Client: A lysine flanked by a glycine and a valine marks the site I'm asking about, on a starch/carbohydrate-binding module (Family 53) from Eubacteriales.

The target is: MNGGKYAQYGVYCNPEVVEKGKVVNLTYEGILAQHGADRVFACIGYGPNTRWTDVSFIEMRKVGPQKFESQFAVTSKGNLNVAFKDSAGHWDNNNGQNYVFASK

My starting nanobody is: QVQLVESGGGLVQAGGSLRLSCAASGRTFNDYSFGWFRQAPGKEREFVAAIFVIRNFTYYADSVKGRFTISRDNAKNTVYLQMNSLKPEDTAVYYCAAIDATEQSILSEDYAYWGQGTQVTVSS

Predicted starting complex, target first:
């Protein structure tokens, strides 16, 4: 029992199935946050995980010592793909698999 | 159900500010989230800003981020849009709209209740 597809990595998207035009809440308490990052950015893109479209960066709001959140509208059809970066240039991209959330 | 009436529109020079108000009447103001949309002549209605009750957060279109602020006053059953650093491209009819509190959307078709709109004109 866990709180989502990537709960073991500290990554949550609510709702977990995304839809163009709807706002999602993205939560990060993964390894960058656990290792003391003060600023975390979500890099998001859409469609096939091997060929992202509409790529953008969103600075996440720190809501606790090791917890970050962001809210954004889903702007494109296709799966939402996410990787995270801190201000020092370290990435959490799930060992190259990224964090992928299915689309309706 | 809720009825919405916008006010505060008018003519303002570029760089100026206006504050729009949306008075909500009817029961259960707290059962709704609220958004502002705008429509310029000959253009599609576009999302401007929303204040969502779930997780109590605000969301803005990129074109207005940093210049506009949405807020709500539960005691007065009123939603506001503070518009600063206005540009001629902000000229439009501004509409207040209400969406069920359980939804978080920037799509106009998801909003159930609409005001009649208030004209904002920004001169160069």
């Amino acid at each position: 029992m866990n709180g989502g597809k990537y709960a073991q990595y500290g990554v949550y998207c609510n709702p977990e199935v995304v839809e163009k035009g709807k706002v999602v809440n993205l939560t990060y308490e993964g390894i960058l946050a656990q290792h003391g990052a003060d600023r975390v950015f979500a890099c998001i893109g859409y469609g096939p995980n091997t060929r992202w479209t509409d790529v953008s960066f969103i600075e996440m709001r720190k809501v606790g010592p090791q917890k970050f959140e962001s809210q954004f509208a889903v702007t494109s059809k296709g799966n939402l793909n996410v990787a995270f970066k801190d201000s020092a240039g370290h990435w959490d991209n799930n060992n190259g698999q990224n964090y992928v959330f299915a689309s309706k | 159900q809720v009825q919405l009436v916008e006010s505060g529109g008018g003519l303002v020079q570029a760089g100026g500010s206006l504050r729009l108000s949306c008075a909500a009447s009817g029961r259960t103001f707290n059962d709704y989230s609220f958004g502002w949309f705008r429509q310029a002549p000959g253009k599609e209605r576009e999302f401007v800003a929303a204040i969502f009750v779930i997780r109590n957060f605000t969301y803005y279109a990129d074109s207005v981020k940093g210049r506009f602020t949405i807020s709500r006053d539960n005691a007065k059953n009123t939603v506001y849009l503070q518009m600063n650093s206005l540009k001629p491209e902000d000229t439009a009819v501004y509409y207040c709209a209400a969406i069920d509190a359980t939804e978080q959307s920037i799509l106009s078709e998801d909003y159930a209740y609409w005001g009649q709109g208030t004209q904002v004109t920004v001169s160069s």

Consultant: Every effect I describe rests on a computed assessment of a predicted interface, so neither structures nor outcomes are measured. Numbering runs sequentially along each chain, with no antibody scheme. Mutations are always in the binder, and each variant is built on and compared with the best design so far, the template.

Client: Does T58A/E103D/D110Q improve on the starting design?

Consultant: Yes, predicted binding improves, and this becomes the template. The starting design has no reliable placement on the target. Now, in CDR3, D103 rests against target K22 and forms a salt bridge with it, while Q110 hydrogen-bonds to the same lysine. A58, in CDR2, makes no consistent contact. The mutations arrive together, so none takes sole credit.

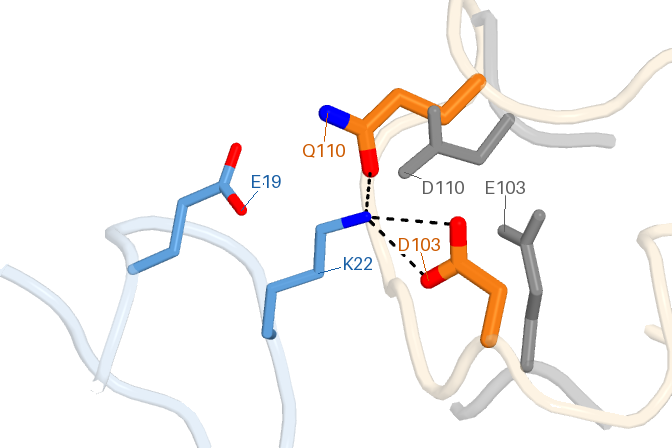
D110Q and E103D beside target E19 and K22, with old side chains gray, new ones orange and target residues blue. Only one of the repeated predictions is pictured each time, with dashes for its possible hydrogen bonds; the discussion ignores those that don't recur across predictions.

Client: Should I prioritize F57V?

Consultant: No, predicted binding falls sharply. In CDR2, F57 lies against target V23 and Q71. Valine probably cannot span the surface that the ring covers, and the variant has no dependable pose.

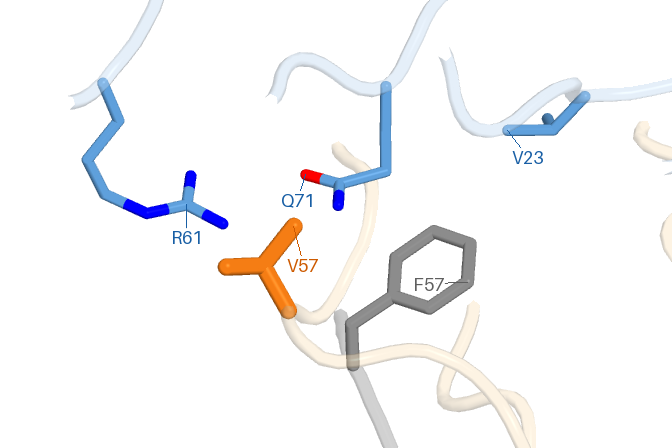
F57V laid onto the template's pose, with target V23, R61 and Q71.

Client: Is F52L/R55L/F57R/D103N a neutral change?

Consultant: No, it is predicted to be very detrimental. In the template's CDR2, F52 and F57 both touch target V23, and R55 leans on target N25. This variant replaces all of them and removes the charge that D103 offers target K22. No convincing pose remains, and I cannot apportion the blame.

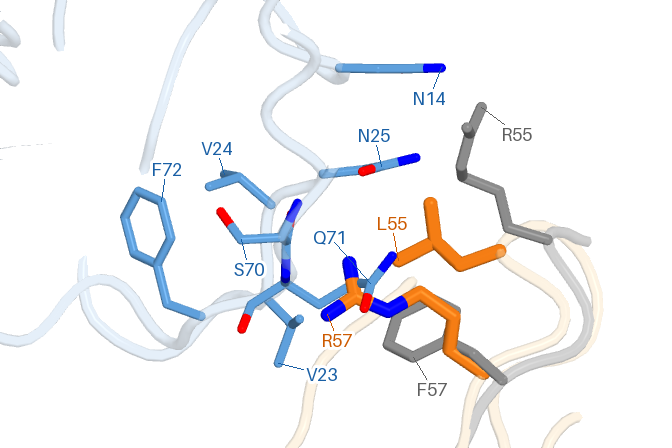
R55L and F57R overlaid on the template's pose, near target N14, V23, N25 and Q71.

Client: Does binding survive Q104E intact?

Consultant: Yes, modelled binding is about the same, and the template stays. This CDR3 position keeps its backbone-to-backbone hydrogen bond with target V23 but loses its side-chain bond there. Binder R55 gains hydrogen bonds to the backbones of target N14 and V23, perhaps compensating, while D103 no longer nestles against target K22.

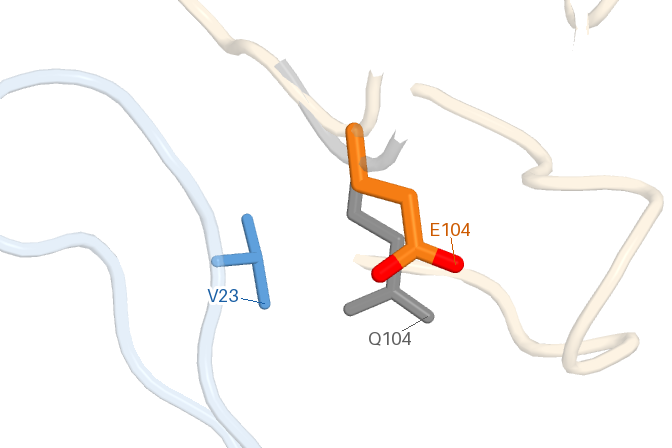
Q104E beside target V23.

Client: Does binding rise after Y59M?

Consultant: No, the prediction stays flat, so tyrosine is retained. Y59, in CDR2, covers target V23, Q71, F72 and A73, and hydrogen-bonds to the A73 backbone. Methionine keeps all but the A73 contacts, suggesting that nonpolar coverage matters more than that bond. Elsewhere, Q104 trades its side-chain bond to target V23 for packing, and D103 loses its packing against target K22.

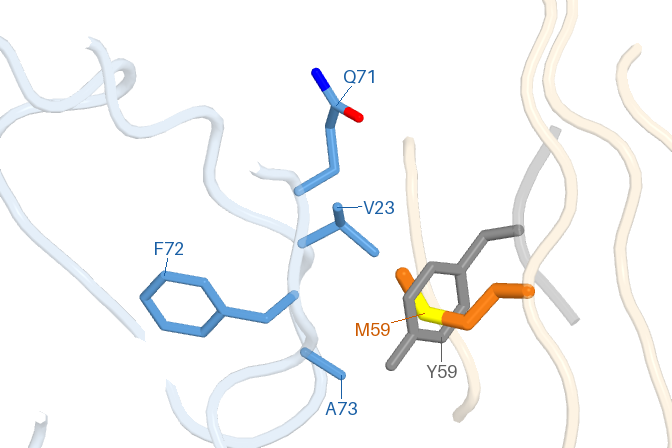
Y59M with target V23, Q71, F72 and A73.

Client: Is Y59N/S105F/L107Y an improvement on the template?

Consultant: No, predicted binding declines steeply, with no clear pose. Asparagine is small and polar for the patch Y59 covers. In CDR3, S105 hydrogen-bonds to the backbone of target G21 and L107 sits against that glycine, so aromatic rings may crowd a close approach. Any of these mutations could be responsible.

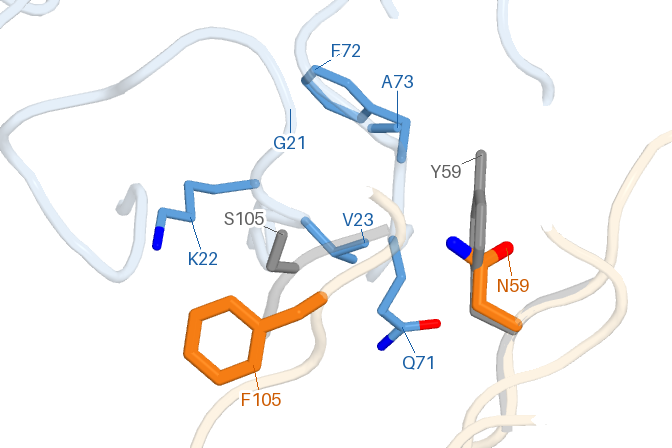
Y59N and S105F placed on the template's pose, with target G21 to V23 and Q71 to A73.

Client: Does D103A deserve priority?

Consultant: No, expected binding drops a long way. Alanine gives up the salt bridge and packing with target K22, and the binder's placement becomes uncertain. Since Q104E and Y59M shed that packing without penalty, the charge pairing is the likelier requirement.

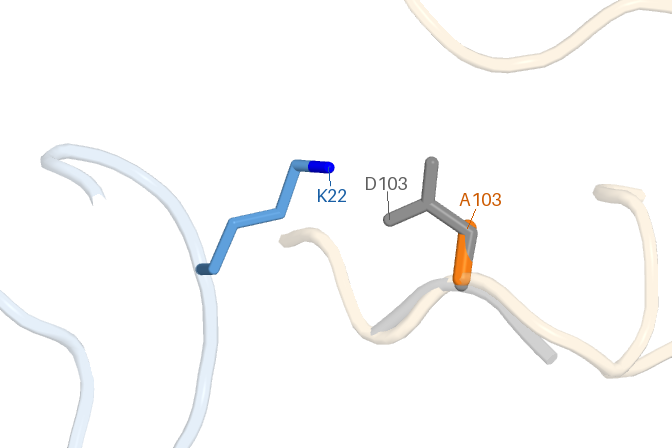
D103A beside target K22.

Client: Would F52L/F57T/Y59W/S105L be neutral?

Consultant: No, it is highly damaging in the prediction. The binder's aromatic residues around target V23 all change, and leucine cannot supply the serine's hydrogen bond to target G21. Without a trustworthy pose or separate variants, this says little about any one substitution.

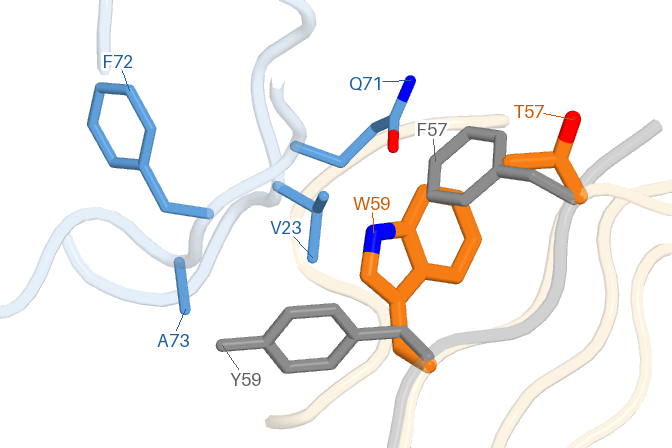
Y59W and F57T laid onto the template's pose, with target V23, Q71, F72 and A73.

Client: Does binding hold up under R55S/Y59R/I106M/L107Y?

Consultant: No, it is predicted to weaken, and the pose is unresolved. In the template's CDR3, I106 pairs backbone to backbone with target G21 and fits against G21 and A73. Methionine could fit differently, but the mutations also alter the side chains meeting target N25, V23 and G21, so the cause stays open.

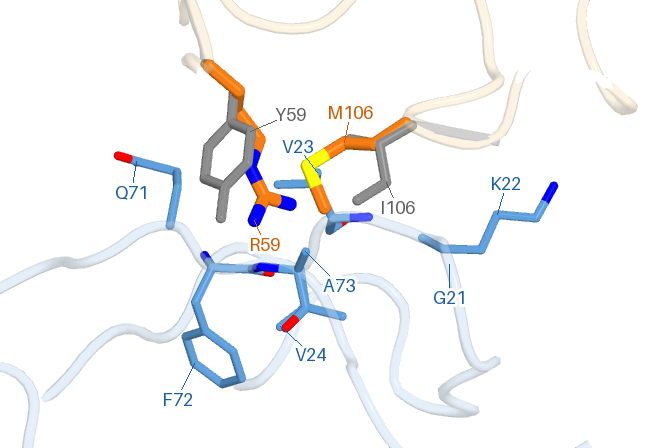
Y59R and I106M overlaid on the template's pose, near target G21, V23, Q71 and A73.

Client: Tell me whether binding rises with F57L.

Consultant: No, computed binding falls, though less than with valine, and there is no firm pose. Leucine is nonpolar and reaches farther than valine, but it presumably cannot reproduce the flat ring's fit against target V23 and Q71.

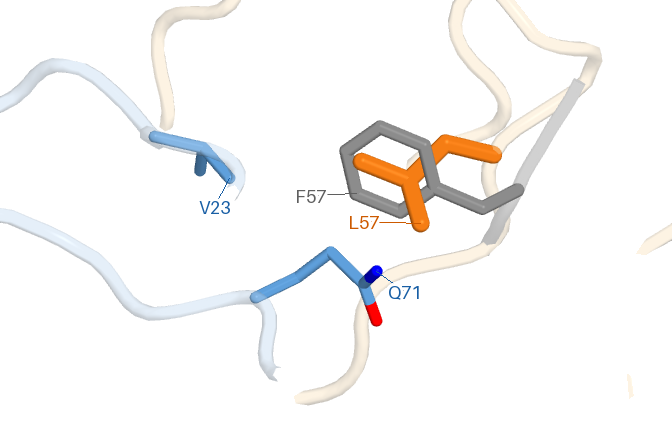
F57L with target V23 and Q71.

Client: Compared with the template, does Y59Q bind better?

Consultant: No, predicted binding declines, and the binder lacks a settled position. Glutamine is about as long as the tolerated methionine but ends in a polar amide. That suggests the patch formed by target V23 and Q71 to A73 needs nonpolar surface as well as reach.

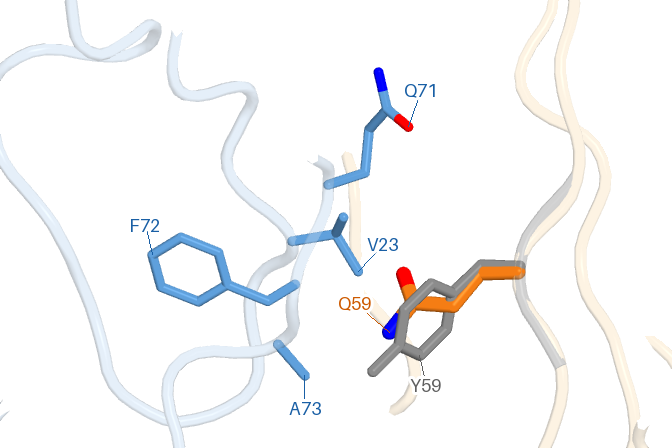
Y59Q placed on the template's pose, with target V23, Q71, F72 and A73.

Client: Should F57S/Q104E/I106N be among the binders I make first?

Consultant: No, modelled binding falls heavily, leaving no credible pose. Q104E alone is neutral, so suspicion goes to losing the ring against target V23 and Q71, or the isoleucine against target G21 and A73. Both swaps replace nonpolar packing with a small polar group.

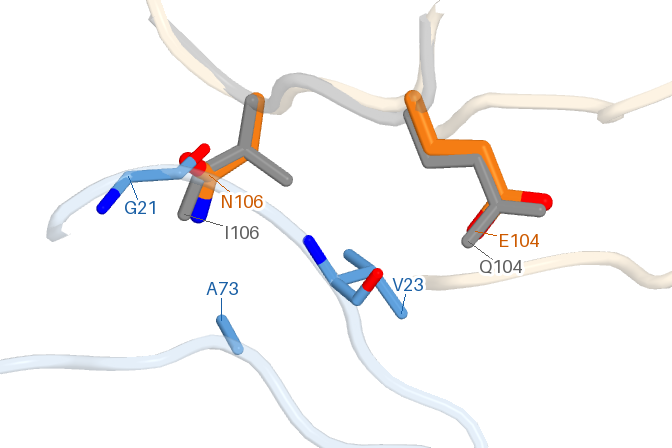
I106N and Q104E laid onto the template's pose, with target G21, V23 and A73.

Client: Is Y59S neutral for binding?

Consultant: No, the predicted loss is large, and no reliable pose emerges. Serine keeps a hydroxyl but lacks the ring that covers target V23 and carries that hydroxyl out to target A73. It fares worse than glutamine, consistent with size mattering here.

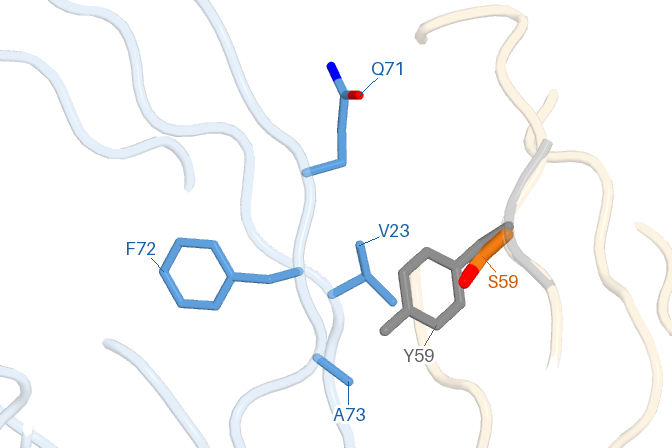
Y59S overlaid on the template's pose, with target V23, Q71, F72 and A73.

Client: Does binding come through S105R intact?

Consultant: No, it weakens greatly in the prediction, with no definite placement. Serine's short side chain hydrogen-bonds to the backbone of target G21. Arginine is probably too long for that geometry, and it would bring positive charge near target K22.

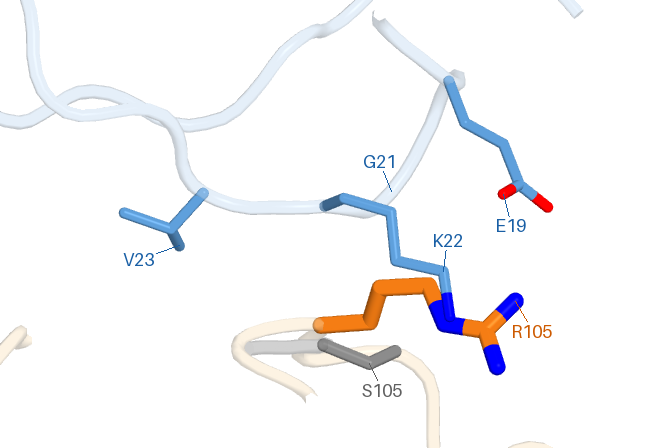
S105R placed on the template's pose, with target E19, G21, K22 and V23.

Client: Does S105I raise binding?

Consultant: No, computed binding falls steeply, and the pose is again uncertain. Isoleucine is uncharged, so repulsion cannot explain both results at this position. Added bulk, or losing the hydroxyl that bonds to target G21, would fit both.

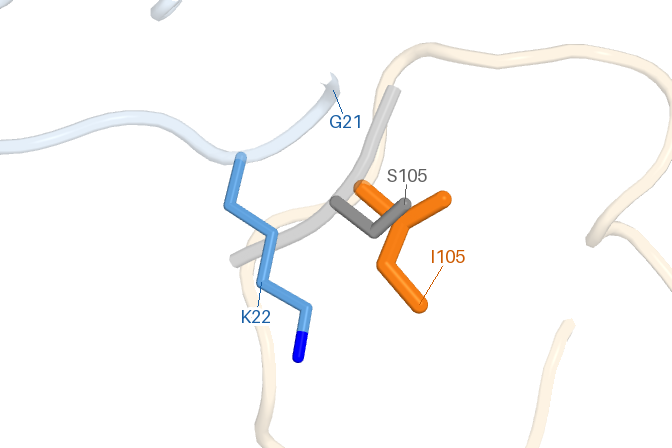
S105I beside target G21 and K22.

Client: Does F57W/Y59K/D103S outperform the template?

Consultant: No, predicted binding is far poorer, without a convincing pose. The variant enlarges the ring beside target V23, puts a charge on the patch Y59 covers and removes the salt bridge to target K22. Given D103A, that last loss might suffice, though it is not isolated here.

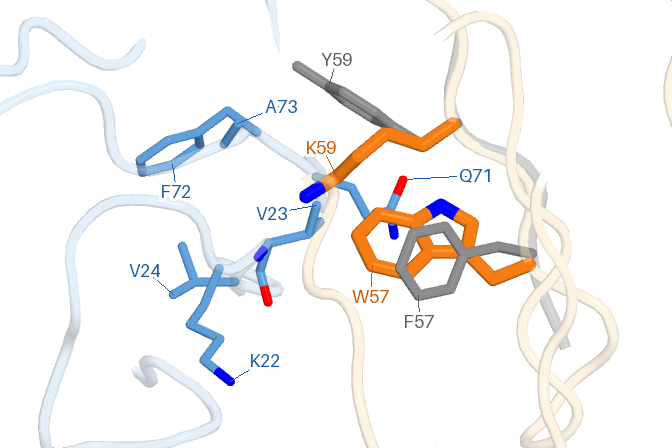
Y59K and F57W laid onto the template's pose, near target K22, V23, Q71 and A73.

Client: Is F57I worth prioritizing?

Consultant: No, expected binding drops sharply, and the binder cannot be placed with confidence. Like valine, isoleucine branches next to the backbone, and both fare worse than leucine. That shape may be a particularly poor substitute for the ring against target V23 and Q71.

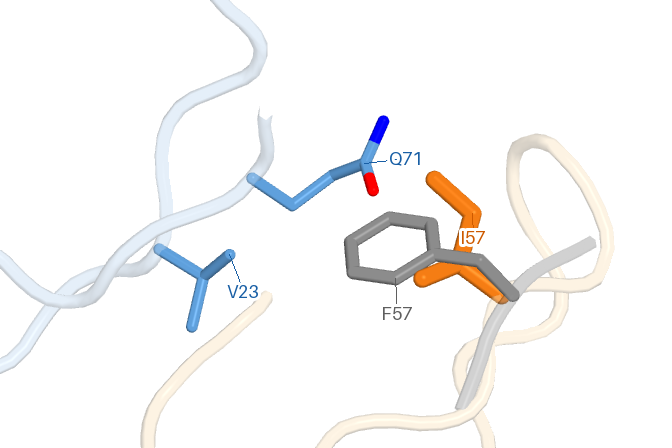
F57I with target V23 and Q71.

Client: Is Q104R a neutral mutation?

Consultant: No, it is predicted to be strongly beneficial, and it becomes the template. Arginine keeps the backbone pairing with target V23 and packs against that residue, in place of glutamine's side-chain bond. It also hydrogen-bonds to the side chains of target N14 and N25 and to the N14 backbone. Its length and donor-rich tip probably let it reach oxygen atoms that glutamine and glutamate leave unused.

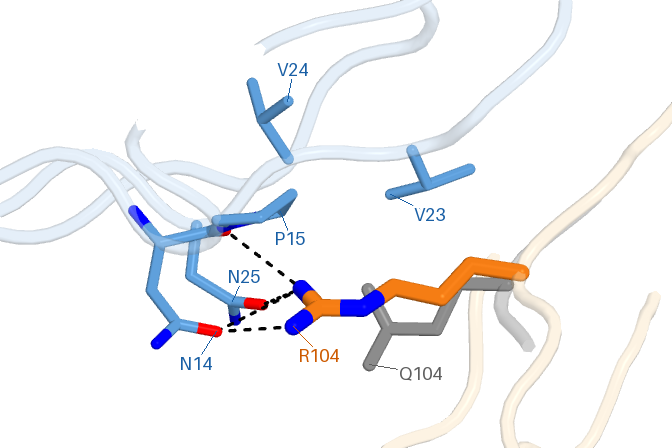
Q104R with target N14, P15, V23, V24 and N25.

Client: Does binding survive F57Q/A101K/S108E/Q110D?

Consultant: Yes, and it is predicted to improve, making this the template. Q57 exchanges the ring's packing on target V23 and Q71 for hydrogen bonds to target N25 and Q71. D110, restoring the starting residue, turns a hydrogen bond with target K22 into a salt bridge. The backbone of binder A58 gains a hydrogen bond to target Q71, while R55 loses contact with target N14. K101 and E108, in CDR3, make no persistent contact, so Q57 and D110 are the plausible contributors, though neither is isolated.

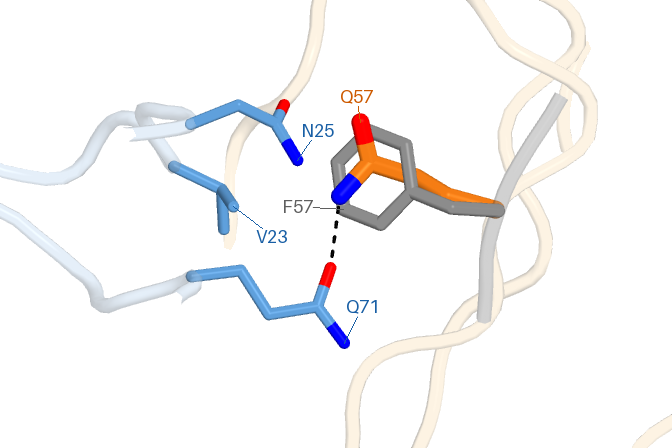
F57Q with target V23, N25 and Q71.

Client: Which design is best overall?

Consultant: The one carrying F57Q/T58A/A101K/E103D/Q104R/S108E relative to the start. Its predicted binding is far better, and its interface is confidently modelled.

Its sequence is: QVQLVESGGGLVQAGGSLRLSCAASGRTFNDYSFGWFRQAPGKEREFVAAIFVIRNQAYYADSVKGRFTISRDNAKNTVYLQMNSLKPEDTAVYYCAAIDKTDRSILEEDYAYWGQGTQVTVSS

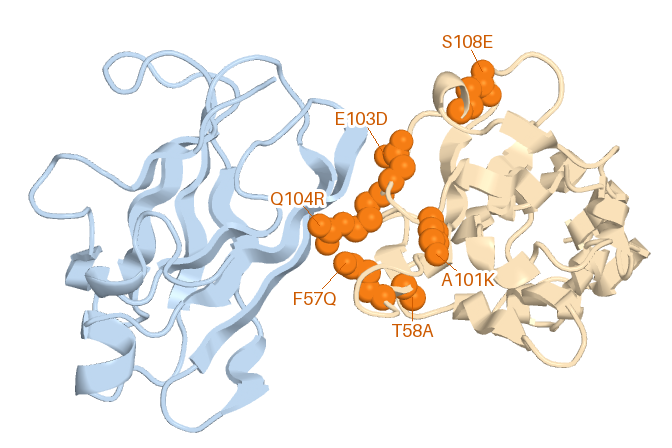
The whole final complex, with the target pale blue, the binder pale orange and side chains that differ from the start as orange spheres.

Client: What does this target want from a binder?

Consultant: The predictions favor a CDR3 that pairs its backbone with the target's strand, through R104 at target V23 and I106 at target G21. Around that pairing, they favor aspartates at 103 and probably 110 for target K22, arginine at 104 for target N14 and N25, and a small serine at 105, which ends up resting against target K22.

In CDR2, they favor a large, mostly nonpolar side chain at 59, tyrosine or methionine, over target V23, Q71 and F72. Position 57 takes phenylalanine for packing or, in the final combination, glutamine for hydrogen bonds. Binder F52, R55, I106 and L107 also supply packing, but none is mutated alone, so their individual importance is uncertain.

The predictions argue against removing the acid at 103, adding bulk at 105, putting serine or glutamine at 59, and treating valine, isoleucine or leucine as stand-ins for the ring at 57.